User: The target is an FCD domain-containing protein from Pseudomonadota.

Target sequence: MKAATAIHVPELSAANLDEIQRIRIHLEGEAAAMAAERITKLELAKLERIQADFHNAAAVDSREAAIQNRLFHFALISAARAPLILATVGNMWVMMGPLLRRFHEEMPPRELGSRDHKHFEVLDGLRERNPEKTRQAIQADIKWGRVMIDWVERKAESLSA

Starting minibinder: MTIEEYLEELFKGMNDEQLEDYAEHLAMQYDMELEWLEEDLEEYRKEEDTEEVRKMIEWTEEMIEAIKEMKRIHVNYIKKRAQ

Predicted complex (target, then binder):
Amino acid sequence: MKAATAIHVPELSAANLDEIQRIRIHLEGEAAAMAAERITKLELAKLERIQADFHNAAAVDSREAAIQNRLFHFALISAARAPLILATVGNMWVMMGPLLRRFHEEMPPRELGSRDHKHFEVLDGLRERNPEKTRQAIQADIKWGRVMIDWVERKAESLSA
Amino acid sequence: MTIEEYLEELFKGMNDEQLEDYAEHLAMQYDMELEWLEEDLEEYRKEEDTEEVRKMIEWTEEMIEAIKEMKRIHVNYIKKRAQ
Repeated sequence: MKAATAIHVPELSAANLDEIQRIRIHLEGEAAAMAAERITKLELAKLERIQADFHNAAAVDSREAAIQNRLFHFALISAARAPLILATVGNMWVMMGPLLRRFHEEMPPRELGSRDHKHFEVLDGLRERNPEKTRQAIQADIKWGRVMIDWVERKAESLSA
Repeated sequence: MTIEEYLEELFKGMNDEQLEDYAEHLAMQYDMELEWLEEDLEEYRKEEDTEEVRKMIEWTEEMIEAIKEMKRIHVNYIKKRAQ
């Protein structure tokens, strides 16, 4: 029985979230490494604009921040030229979407600013054309997001207890 | 568990307003991804006709079709459930 809230987003189980995270970490990590070798100067400039839009949204418009964050991850796979990775990860993103939007809504602005640093590390790896640096940077971003989903879920549980 | 079963479980706790809002969010997200790809495709078509550029064009066209199909499937599914 749901506790007294009028609106509730159902949650994936911890086991399902962990499996999704493993899929994302390996596939988006590989795409990031490939992107470091393949990204064009035009694509890199477009990605820098996406990061600026994320930065500007992070404190004031959580929906826009979520959109720009997904677009950032999409751009890496696009630059990797990896349509099968995109199809696989795209399904994962749809399943996580409501949780990720709530995550952006409930995160303190200072913590969203920490994601800026992770995105900057990805951009540094791309500028350097360094596959391993870029892989590790996007993997750190995904791992940080998983920790923050746990925090949001614990907060929701304590409010309904 | 199939992807359809995950989607059904995820959406079980969402009301019609939440579902319509998410469908609109996804549609916008896919349109921005399509715009990114179409911009790339336009630039590649301006380049010299080499084997490498032809492969980039072909790949980009495949991704555009994949995104269009994902948009159709996911957005239509969610909107249908919201009714």

All structures and binding outcomes here are computed, not measured.

The first design substitutes Y22F, W36Y and M56D in the binder. Y22 hydrogen-bonds to target V94's backbone, W36 lies among target K46, L47, I50 and F74, and M56 grazes target R81. Is it predicted to lose affinity?

Reply: Yes, predicted affinity falls, so the starting binder remains the current lead. F22 lacks the hydroxyl for that hydrogen bond, and Y36 leaves target F74 for R49 and L71. These changes may outweigh D56's new salt bridge to target R81.

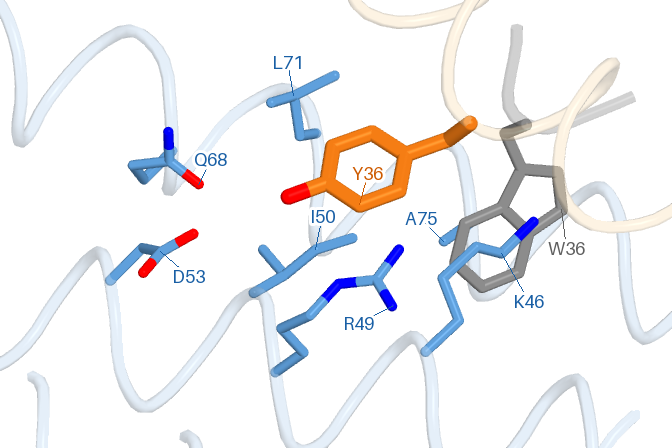
W36Y with target K46, R49, I50 and L71; the old side chain is gray, the new one orange and the target blue. Only one of the repeated predictions is pictured each time, with dashes for its possible hydrogen bonds; only those that persist from model to model count as bonds in the text.

User: Judge L7M, L10M and E33N. L7 brushes target V94 and M95, L10 contacts target P10 and M95, and E33 pairs with target R70 beside F74. Does modelled binding drop?

Reply: Yes, modelled binding drops sharply. Both methionines find contacts, but the shorter, neutral N33 trades the salt bridge for contact with target L71, probably the costliest change.

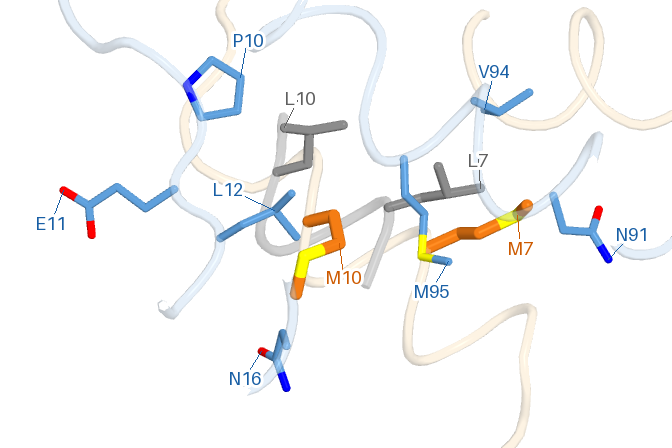
L10M and L7M with target L12, N91, V94 and M95.

User: Y30 skims target R70 and V94, and L37 rests on target F74. True or false: Y30K with L37Q is expected to cost binding.

Reply: True, the predicted loss is large. No reliable bound arrangement emerges, so new contacts are unknown. Polar replacements may suit this largely nonpolar patch poorly, or unsettle the binder's fold.

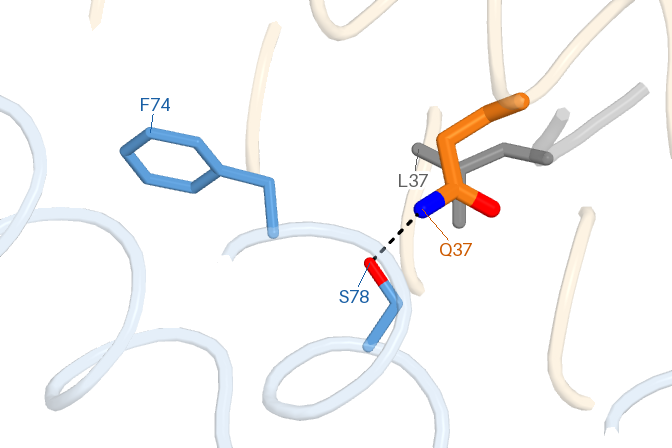
L37Q with target F74 and S78.

User: Would L7H, E33M and M63A give a firmer predicted hold? L7 and E33 sit as before, and M63 lies against target S78, P83 and L86.

Reply: No, the predicted hold is much weaker, and the binder shifts. H7 has no lasting contact, A63 hardly reaches the target, and M33 meets target F74 and G90 but cannot pair with R70. Lost charge pairing and lost bulk probably both matter.

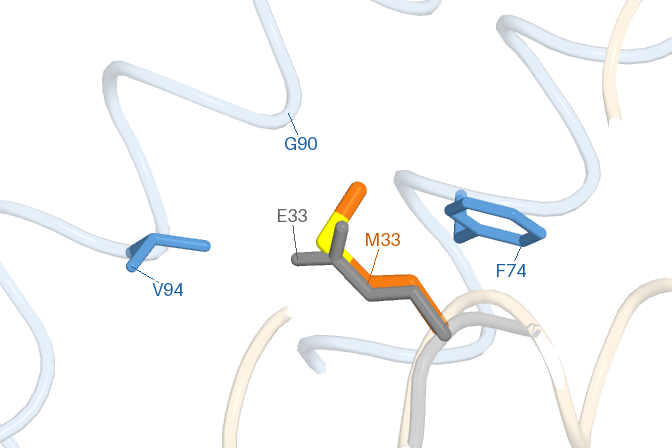
E33M with target F74, G90 and V94, the old binder superimposed on the new pose.

User: Y6 hydrogen-bonds to target N16 and contacts M95, while binder E43 touches target L42. Does the Y6F, E43D design lose predicted affinity?

Reply: No, predicted affinity is preserved, and the current lead stays. F6 lies against target L12, N16 and M95, and D43 still reaches target L42. The hydroxyl at position 6 appears dispensable.

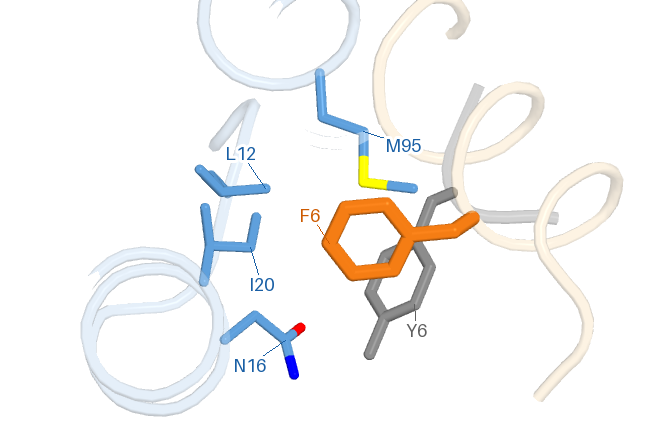
Y6F with target L12, N16 and M95.

User: Judge D21W with I67E. D21 forms salt bridges with target R63 and R101, and binder I67 contacts target F74 and L86. Does computed binding drop?

Reply: No, computed binding holds steady, leaving the current lead in place. E67 makes only glancing contact, but W21 lies against both target arginines, and binder E24 now pairs with target R63. Aromatic rings suit arginine, so these contacts may compensate.

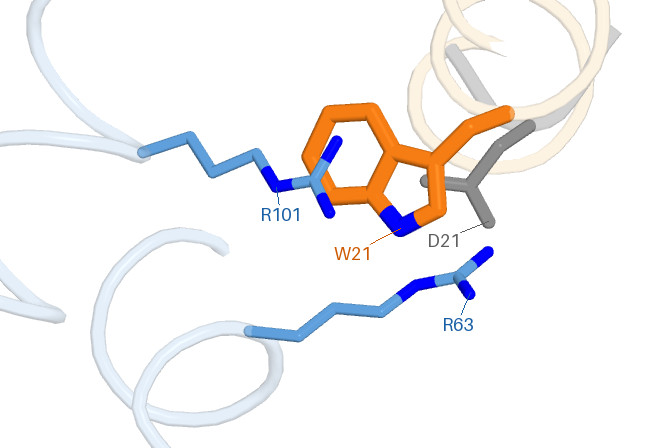
D21W with target R63 and R101.

User: K12 has no stable contact, M28 grazes target I67, and D40 pairs with target K46 near the target's like-charged E43. True or false: K12Q, M28K and D40K are predicted to cost binding.

Reply: True, predicted binding falls steeply. Q12 stays uninvolved, while K28 and K40 form salt bridges with target E64 and E43. However, the binder moves, and W36 loses its backbone hydrogen bond to target K46 and its contact with L47. The new charge pairs apparently cannot offset that disruption.

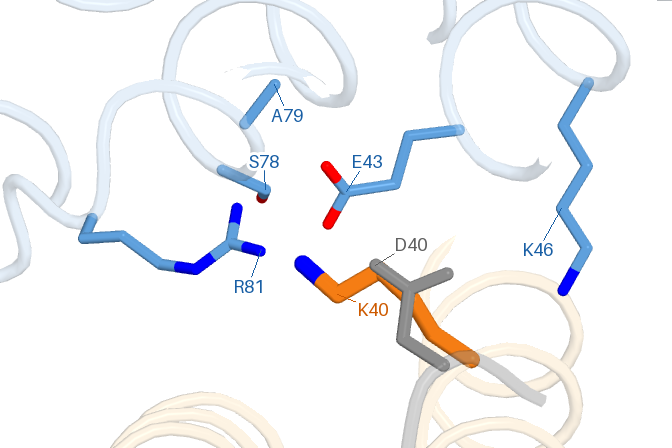
D40K with target E43 and K46.

User: Would L10K, M14D and E62P tighten the modelled grip? L10 and M14 both touch target P10, L10 also meets target M95, and E62 brushes target P83.

Reply: No, the modelled grip loosens. The binder repositions, with K10 against target P98, D14 paired with target R101 and P62 out of contact. Y22 loses its hydrogen bond to target V94. Charges may suit the old nonpolar contacts poorly, and proline may strain the third helix.

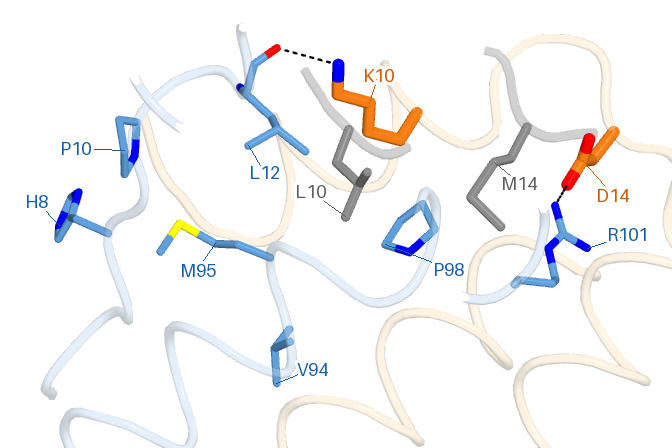
L10K and M14D with target P10, M95, P98 and R101.

User: F11 only skims target P10, as E62 does target P83. Is the F11R, E62D design expected to lose affinity?

Reply: No, predicted affinity is about the same, and the current lead stands. Neither new residue keeps a contact, and the old ones probably contribute little.

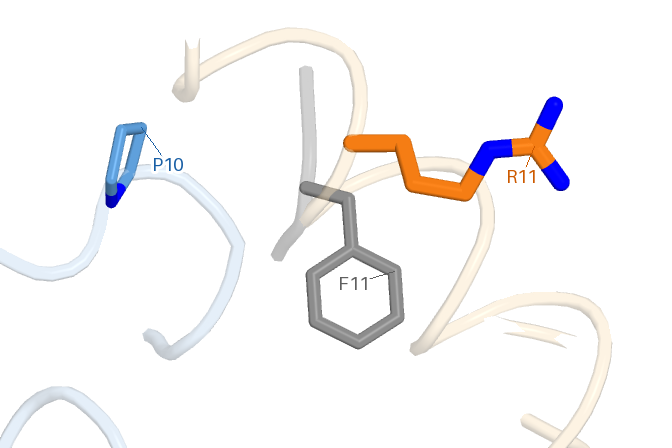
F11R with target P10.

User: Judge D21P, M28Y and Q29K. D21 pairs with the two target arginines, M28 grazes target I67, and Q29 hydrogen-bonds to that isoleucine's backbone beside target R70. Does predicted binding drop?

Reply: Yes, predicted binding drops heavily, and the pose changes. P21 meets target H8, Y28 has no steady partner, and K29 sits near positively charged target R70. Repulsion and a proline in the second helix are both plausible causes.

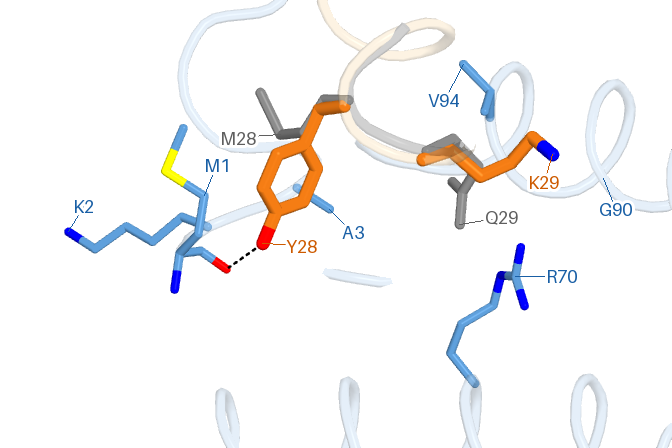
Q29K and M28Y with target R70, G90 and V94, the old binder overlaid on the new pose.

User: L7 only just reaches target V94 and M95, and E69 has no regular contact. True or false: L7M with E69R is expected to cost binding.

Reply: False, it gains predicted binding and becomes the current lead. M7 settles against target N91, V94 and M95, while R69 stays off the interface. Methionine's longer, flexible chain probably fills this spot better, though R69 could help indirectly.

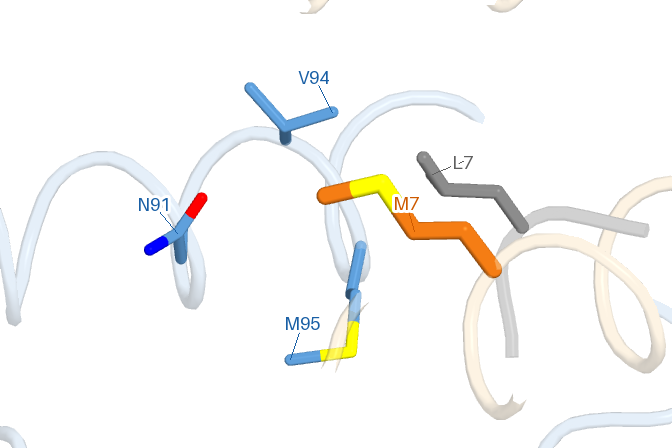
L7M with target N91, V94 and M95.

User: Would adding W36Y and E62A give a firmer predicted hold? W36 lies among target K46, L47, I50, F74 and A75 and hydrogen-bonds to S78. E62 has no steady contact here.

Reply: No, the predicted hold is about as firm, so neither substitution is kept. A62 stays clear of the target. Y36 loses target L47 and S78 but retains K46, I50, F74 and A75, suggesting a smaller aromatic ring suffices.

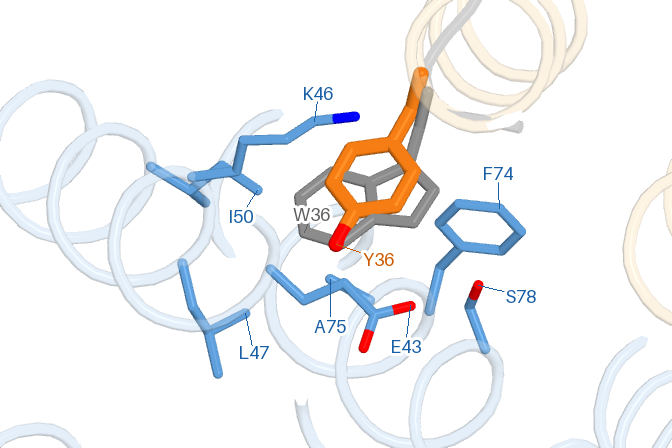
W36Y with target K46, I50, F74, A75 and S78.

User: Y22 lies against target G97, P98 and R101 and hydrogen-bonds to V94, and W36 occupies the same pocket. Does the Y22V, W36N design lose predicted affinity?

Reply: Yes, predicted affinity falls greatly. The model finds no dependable complex from which to read contacts. Removing both rings probably strips away too much packing, though their separate shares are unknown.

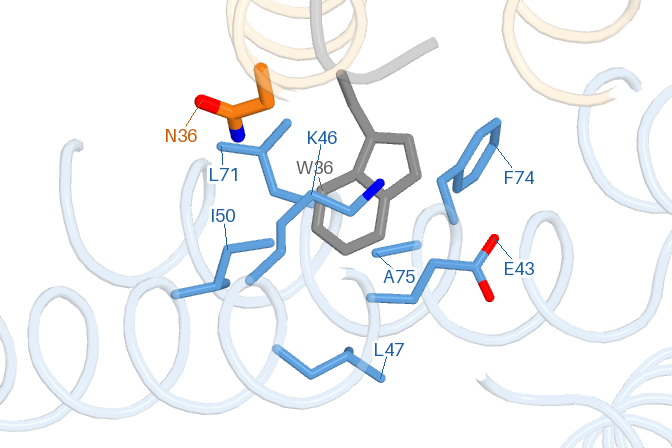
W36N with target K46, L47, I50 and F74.

User: Judge W36Y, A66V and I67V. W36 sits as before, A66 has no stable contact, and binder I67 touches target L86. Does modelled binding drop?

Reply: No, modelled binding climbs, making this the current lead. Y36 keeps target K46, I50, F74 and A75, V66 reaches target L86 and A87, and V67 meets target F74. Since W36Y brings no gain alongside E62A, the valines' nonpolar packing is the likelier source, though neither is tested alone.

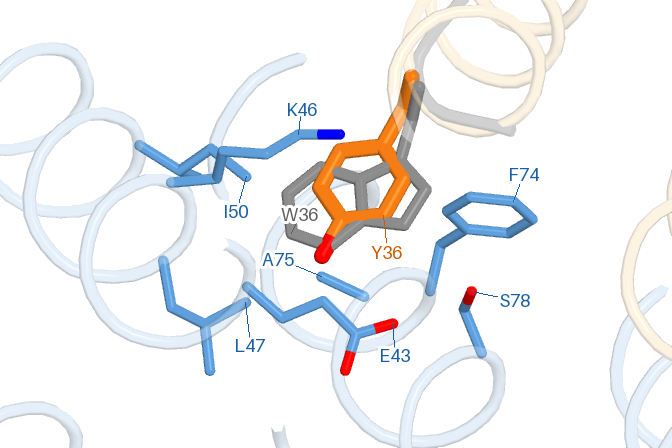
W36Y with target K46, I50, F74 and A75.

User: I3 touches target N91, and L10 touches target M95. True or false: I3V with L10M is predicted to cost binding.

Reply: False, predicted binding is retained, and the current lead is unchanged. V3 keeps target N91, and M10 adds target L12 to M95, so these conservative substitutions seem tolerated. With L7M and L10M each acceptable elsewhere, suspicion for the second design's loss falls further on E33N.

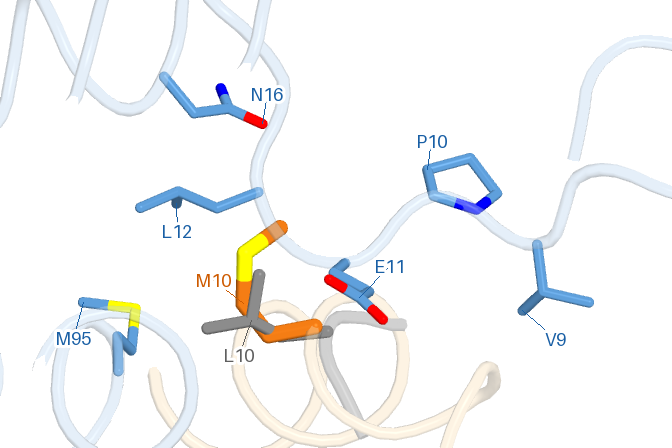
L10M with target L12 and M95.

User: Which design is best overall, and what does this target want?

Reply: The best predicted binder carries L7M, W36Y, A66V, I67V and E69R: MTIEEYMEELFKGMNDEQLEDYAEHLAMQYDMELEYLEEDLEEYRKEEDTEEVRKMIEWTEEMIEVVKRMKRIHVNYIKKRAQ

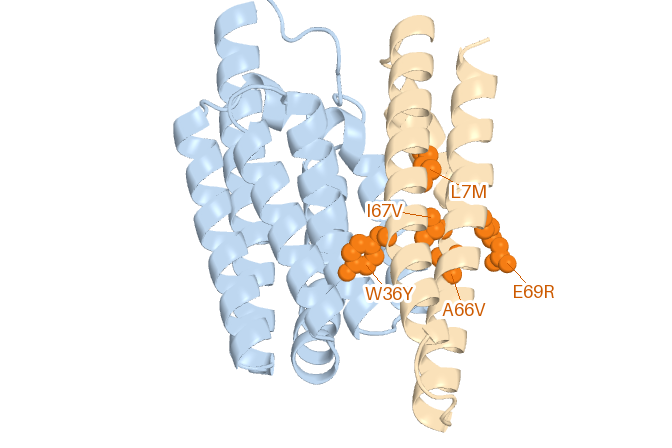
The final complex, with the target pale blue, the binder pale orange and the side chains that differ from the start as orange spheres.

The predictions favor an interface centred on the binder's second helix, with tyrosine at 22 by target V94 and P98, and tyrosine or tryptophan at 36 by target K46, I50 and F74. Between them, they favor Q29 bonding to target I67's backbone and E33 pairing with target R70. Farther along, D40 pairs with target K46.

They also favor nonpolar packing: methionine at binder position 7 against target N91, V94 and M95, and binder L37, M63, V66 and V67 across target F74, L86 and A87. Binder positions 3, 6, 10 and 43 accept conservative substitutions, and 21 accepts aspartate or tryptophan.

The predictions argue against losing the rings at 22 and 36, neutralizing E33, placing lysine at 29 or 40, making 37 polar, or putting proline at 21 or 62. Each warning comes from combined substitutions, so individual blame remains an inference.